An arginine on a helix of the target, an RTX toxin-activating lysine-acyltransferase from Azospirillaceae, lay at the centre of the site, among aspartates and hydrophobic side chains. The starting binder, a 114-residue nanobody, met it with CDR1 and CDR3. All structures and binding effects described here were computed, and none was measured.

Target sequence: MDVMMPTDTAAPEAAPGGAAPAAPPAAPPHTVSHMFGEIVWLLTQSPIHRHLKLADLEWLVMPPLLAEQYRIYRDGTKPVGVVTWGYLSEEAEARLTAGERPQVGDWKSGDRCWIIDLVAPTTTAENLLAARMLDDLRQTALKGKAFKLQQTDPKTGERKVVEVGALQDSE

Starting nanobody: QVQLQESGGGLVQAGGSLRLSCAASGSLSNFLIVGWYRQAPGKQREFVAISPIGSTEYAGSVKGRFTISRDNAKNTVYLQMNSLEPEDTAVYYCNVHRGFRDYWGQGTQVTVSA

Predicted structure:
Amino acid sequence: MDVMMPTDTAAPEAAPGGAAPAAPPAAPPHTVSHMFGEIVWLLTQSPIHRHLKLADLEWLVMPPLLAEQYRIYRDGTKPVGVVTWGYLSEEAEARLTAGERPQVGDWKSGDRCWIIDLVAPTTTAENLLAARMLDDLRQTALKGKAFKLQQTDPKTGERKVVEVGALQDSE
Amino acid sequence: QVQLQESGGGLVQAGGSLRLSCAASGSLSNFLIVGWYRQAPGKQREFVAISPIGSTEYAGSVKGRFTISRDNAKNTVYLQMNSLEPEDTAVYYCNVHRGFRDYWGQGTQVTVSA
């Protein structure tokens, strides 16, 4: 599955017979409820997230949504992934690494940047959707910032902390 | 912009080994995701090995025989290919990713004779 970016190379757009439509009017801004709906839609497609209770959205989805600490990735108009991040205090980081869920206040509690959730139900070893999303985030919303994330080894269940350094400006 | 140049291809008998190198003109440390793809005559380019964040992934047909690695100090990506089979004959391409943009080398020919 290819994720559509401004320099998207999707094969259907190469077809010479397609008529280019006139530029549409500017689309209205997306509302908080619209973005919430797209995130939840993605959660329903995730084997682990689909078992969340509605109450869990209060601590997992609403804080980063309202803080604008999320990024949705699309294939055309279809959402295919979302990443959320937080800026944690030392205490919030300790709770997260101990396996506890984030508290609502944790998302903007300090300066330790962490990827808190990544939902990419169609990611594979071949398309690398999840890894490409993180790399894109490093170039965009988190440009100039190092961040951490947890990965779970699917074979052993072991959790490890991965550090991703800030992208260096080497133009 | 990064430029990639593969080397180390050639002719080898089945059961042999080759090590491919991919020299990058820019800093390889800025690329989290590096990989190798190959294209046999008459076939589509296919995934061989990818080194994403914190792990490595291999195509099933090469798992256990091929190893991807990188040396950021030398700005070089490697593919160690062991126990080569005639079916491994292809042009091998180095690839690095920056977000959803891909940068490709020109390719190096690997030919495995029976």

Numbering is sequential along each chain and follows no antibody scheme. All mutations were in the binder.

## Variant 1: P52L and E57I

The P52L and E57I changes seemed to help predicted binding greatly. These CDR2 positions had only grazed target A131 and A125. Now both packed on target P6, I57 also reached T7, and binder K63 formed a salt bridge with target D8. The aliphatic side chains may have given the target's N-terminal segment a surface to rest on. Both mutations entered the working design.

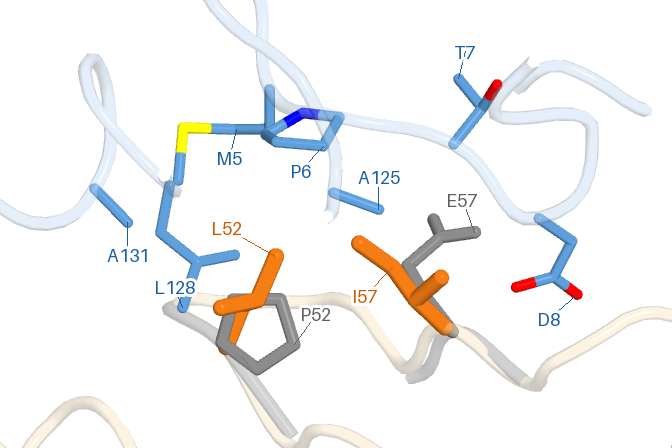
P52L and E57I near target P6, T7, D8, A125 and A131, with old side chains gray, new ones orange and target residues blue. Here and below, any dashes link polar atoms that lie close in one sampled model; the text goes by what most predictions agree on, which may be fewer bonds.

## Variant 2: L52Y and Y58L

For L52Y with Y58L, the prediction was much worse binding. Tyrosine 52 lay against target A131 instead of P6, and position 58 lost a marginal contact with target D8. Binder I53 and G54 lost their backbone hydrogen bonds to target Q151 and K160, suggesting a displaced CDR2.

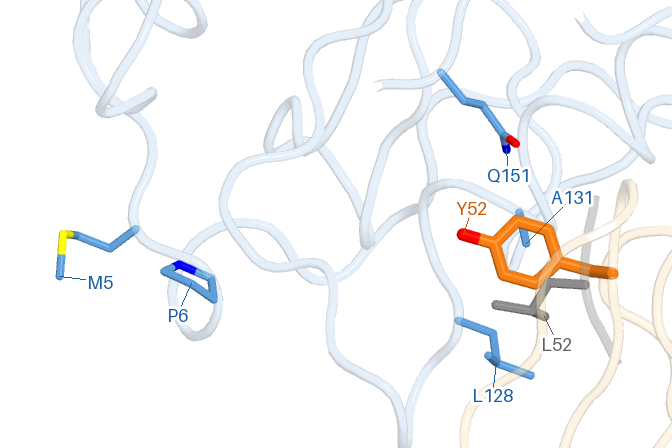
L52Y near target P6, A131 and Q151.

## Variant 3: I53F and R98M

Once I53F and R98M were in the sequence, predicted affinity was lower. The phenylalanine still touched target L134 but lacked the hydrogen bond to Q151, and CDR2 came away from target P6. In CDR3, M98 kept target Q139 and added L167, apparently too little to compensate.

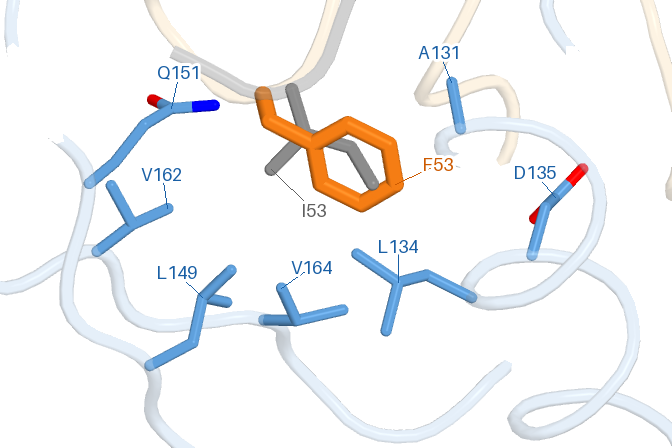
I53F near target A131, L134, Q151 and V164.

## Variant 4: L32E and F100M

L32E and F100M together appeared highly unfavorable to modelled binding, and the complex could not be placed reliably. In CDR1, L32 had packed on target D135, R138 and V164, while F100 in CDR3 had covered a patch including target Y73, R132 and M133. A carboxylate near D135 may have been repelled, but neither mutation was tested alone.

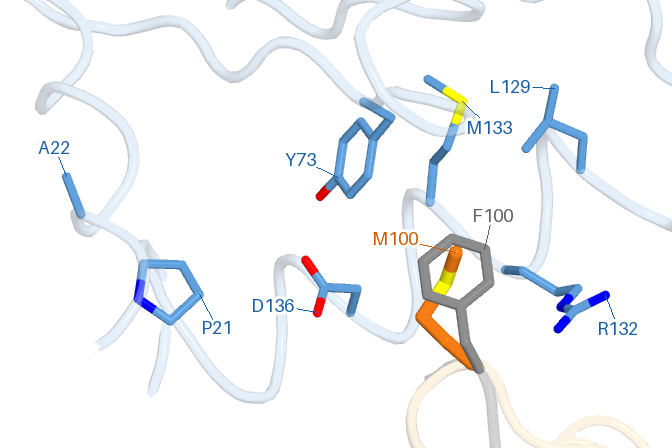
F100M near target Y73, R132, M133 and D136.

## Variant 5: I53P and D102Q

The I53P and D102Q changes seemed to improve computed binding. Proline kept the backbone hydrogen bond to target Q151 but gave up packing on M5, L134 and V162. Position 102 in CDR3 lost its salt bridge to target R132, against which binder H97 now packed. These contacts did not readily explain the gain, although proline may have stiffened CDR2. Both mutations joined the working design.

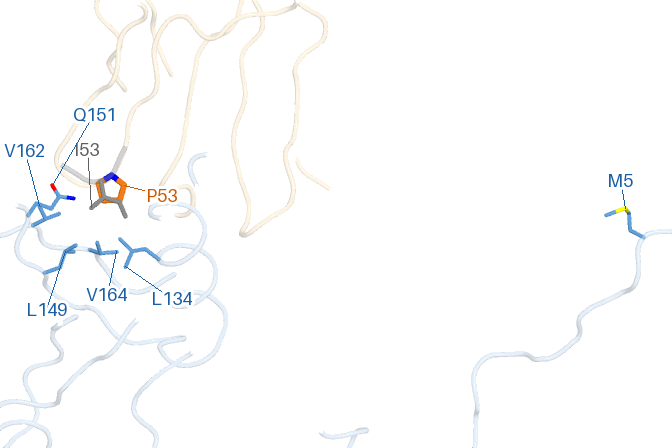
I53P near target L134, Q151 and V162.

## Variant 6: G26P and G99D

For G26P with G99D, the prediction was essentially no change. Position 26 in CDR1 stayed peripheral, near target E171. Position 99 traded a backbone hydrogen bond to target D135 for a hydrogen bond to Q139. The pose shifted, and a salt bridge from binder R98 to target D135 may have offset lost packing.

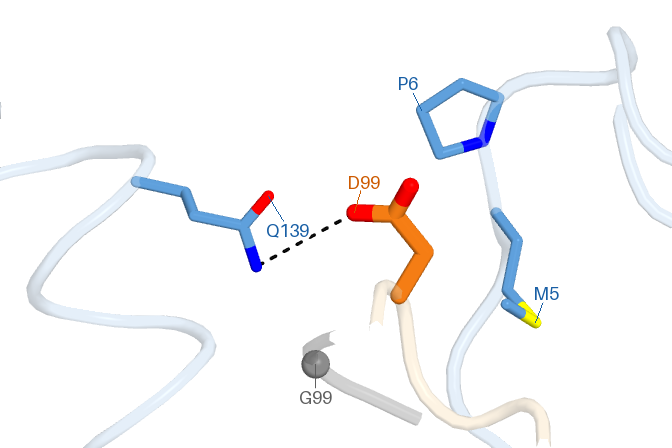
G99D near target M5, P6 and Q139.

## Variant 7: S27T and F100E

With S27T and F100E in place, expected affinity was about the same. T27, like the serine, only brushed target Q168. E100 replaced the ring's broad packing with a salt bridge to target R132, so charge pairing may have substituted for burial.

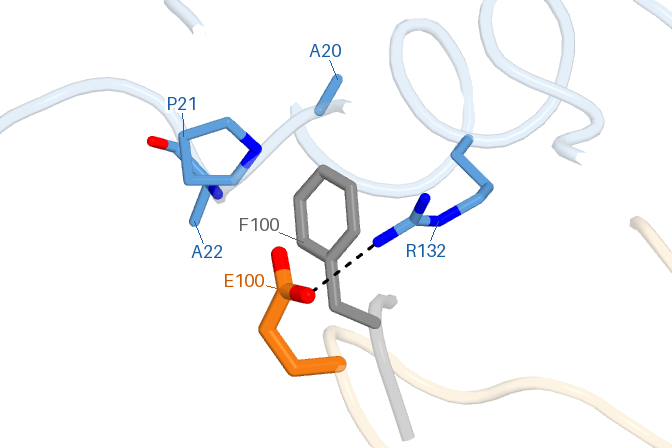
F100E near target P21 and R132.

## Variant 8: F31Y and L32K

Placed in the working design, F31Y and L32K appeared strongly unfavorable to predicted binding, and no dependable pose emerged. F31 had scarcely met target R138, making the closely packed L32 the likelier source. Lysine there may have been repelled by R138 and suited target V164 poorly.

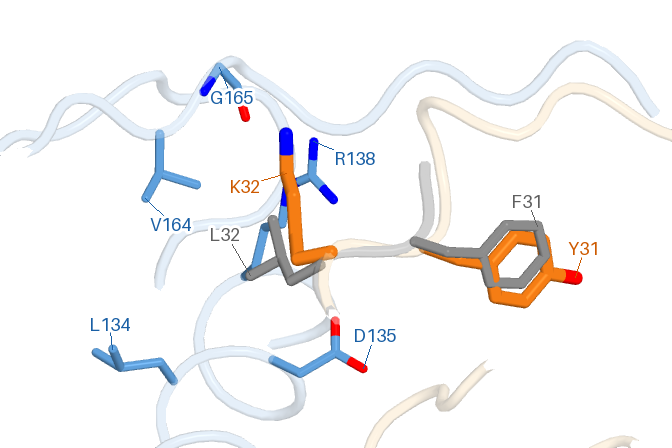
F31Y and L32K, overlaid on the earlier pose, near target D135, R138 and V164.

## Variant 9: L52Q and G99Y

The L52Q and G99Y changes seemed to hurt modelled binding badly. L52 had by now only skimmed target L128 and A131, whereas glutamine packed on A131. Y99 kept its backbone bond and added target Q139. However, the binder moved, and its H97, R98 and F100 lost packing on target R132, Q139 and Y73, respectively, which probably outweighed the additions.

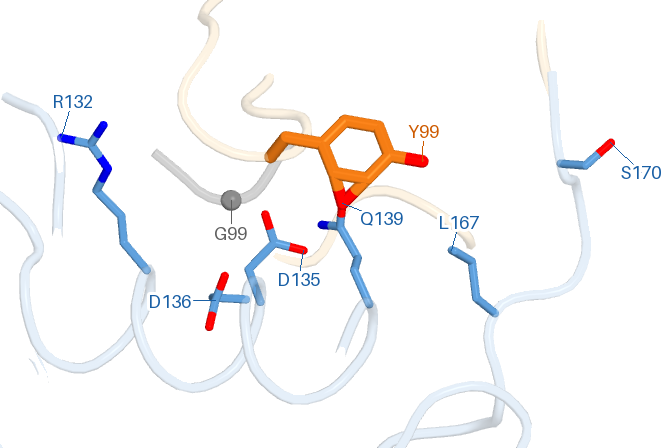
G99Y near target D135, D136 and Q139.

## Variant 10: L52S and G54N

For L52S with G54N, much weaker binding was predicted. S52 gained a backbone hydrogen bond to target Q151, while N54 packed on target A130 and L134 in place of glycine's bond to K160. The pose shifted and CDR3 shed the same packing as in variant 9, suggesting that CDR2 changes could unseat the other loop.

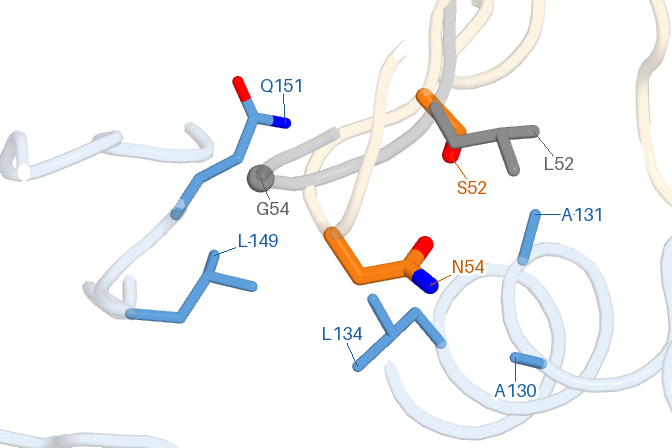
L52S and G54N near target A130, L134 and Q151.

## Variant 11: S29G and G99R

Once S29G and G99R were introduced, computed affinity was roughly unchanged. R99 kept the backbone bond to target D135, formed a salt bridge with D136 and packed on Q139. Losses may have cancelled these gains, including the hydrogen bond from binder S29 to target Q168 and some CDR3 packing.

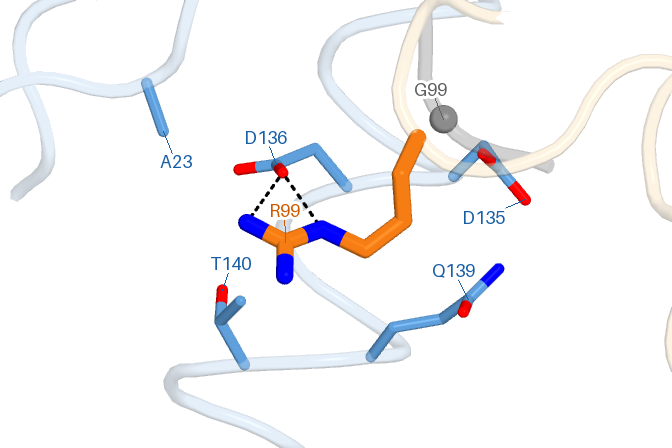
G99R near target D135, D136 and Q139.

## Variant 12: G54M and G99T

G54M and G99T appeared very unfavorable to predicted binding. M54 exchanged the bond to target K160 for packing on L149, Q151 and V162, and T99 added contacts with target D136 and Q139. The binder shifted, and its P53 lost the bond to target Q151. Since position 99 had accepted larger residues, replacing G54 was the more plausible cause.

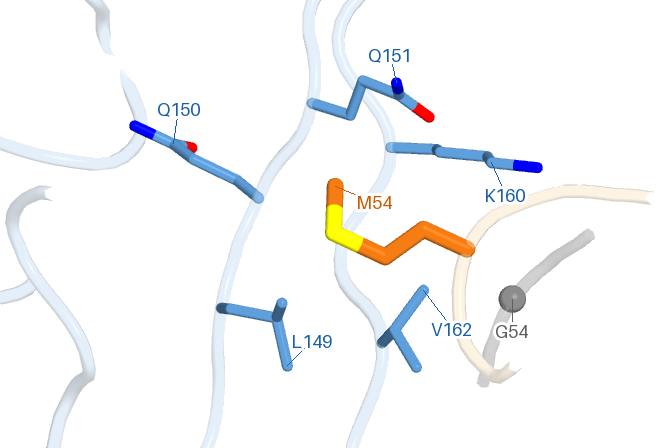
G54M near target L149, Q151, K160 and V162.

## Variant 13: I33V and L52V

The I33V and L52V changes seemed to weaken modelled binding. Both valines packed on target A131, but position 33 in CDR1, now a carbon shorter, no longer reached target R132. That loss may have contributed, though its effect was not isolated.

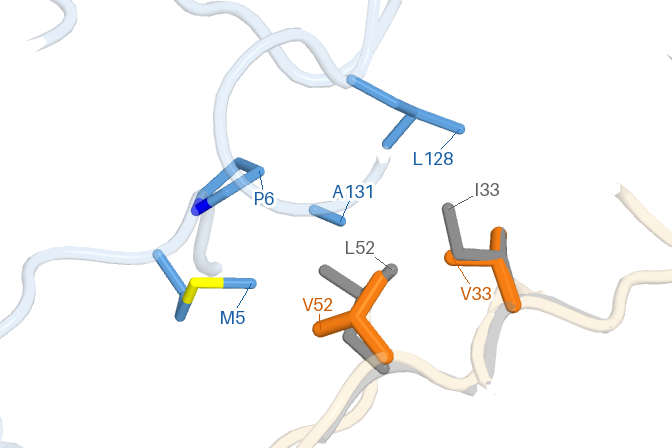
I33V and L52V near target L128 and A131.

## Variant 14: N30L and R101E

For N30L with R101E, the prediction was worse binding. Leucine kept the backbone bond to target R138 but lost asparagine's packing on L167 and Q168 and, having no side-chain amide, its hydrogen bond to the Q168 backbone. E101 in CDR3 made no steady contact, although the arginine it replaced had been near target R132.

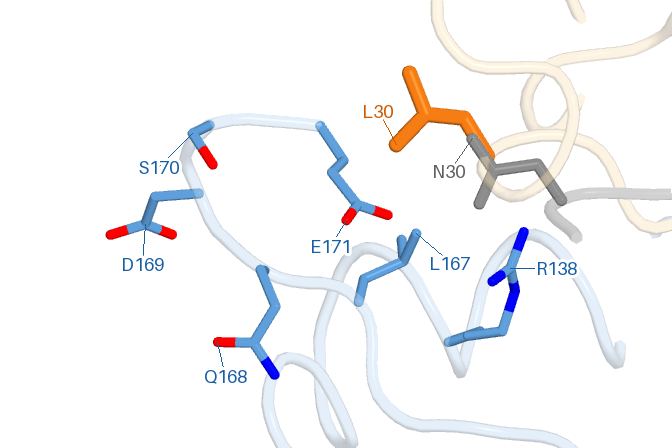
N30L near target R138, L167 and Q168.

## Variant 15: F31L and I50V

With F31L and I50V in the sequence, expected affinity was lower. Position 31 remained at the edge of target R138, and V50 in CDR2 still rested on target L128. Apart from binder R98 losing its packing on target Q139, the contacts offered little explanation.

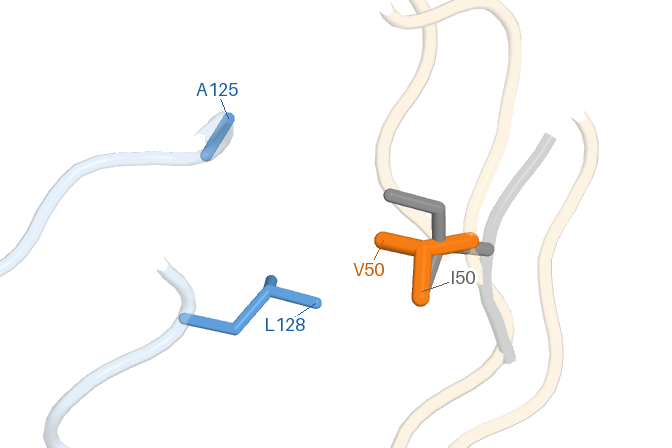
I50V near target A125 and L128.

## Variant 16: L32W and H97W

L32W and H97W appeared sharply unfavorable to computed binding. W32 added target L134 and F147 to leucine's contacts, and W97 reached target L128 as well as R132. The pose shifted and binder P53 lost its bond to target Q151, suggesting that the bulky rings pushed the binder out of register.

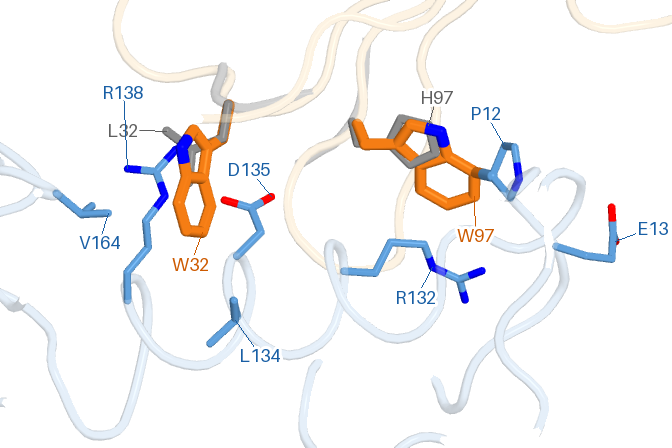
L32W and H97W near target R132, L134, R138 and V164.

## The resulting design

The best design was variant 5, carrying P52L, I53P, E57I and D102Q. It had a confidently modelled interface and was predicted to bind far better than the start.

Final sequence: QVQLQESGGGLVQAGGSLRLSCAASGSLSNFLIVGWYRQAPGKQREFVAISLPGSTIYAGSVKGRFTISRDNAKNTVYLQMNSLEPEDTAVYYCNVHRGFRQYWGQGTQVTVSA

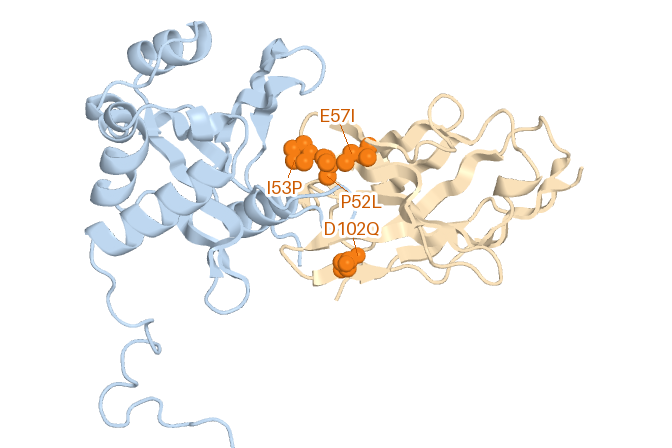
The final complex, with the target pale blue, the binder pale orange and the mutated side chains as orange spheres.

The predictions favored a binder that covered the target helix around R132 while CDR2 held backbone hydrogen bonds to target Q151 and K160. Because mutations came in pairs, preferences at single positions remained inferences. In CDR1, these were a hydrogen-bonding amide at 30, a medium-sized hydrophobic residue at 32 and isoleucine at 33. In CDR2, they were aliphatic I50, L52 and I57, with proline at 53 and glycine at 54. CDR3 engaged target R132 through H97 and F100 but was more permissive: glutamate at 100 and aspartate or arginine at 99 were tolerated, and the salt bridge from 102 was dispensable.

The predictions disfavored charge or great bulk at binder position 32, shorter side chains at 33 and 50, and replacement of L52 or G54. Added contacts did not improve predicted binding when CDR2 lost a backbone anchor.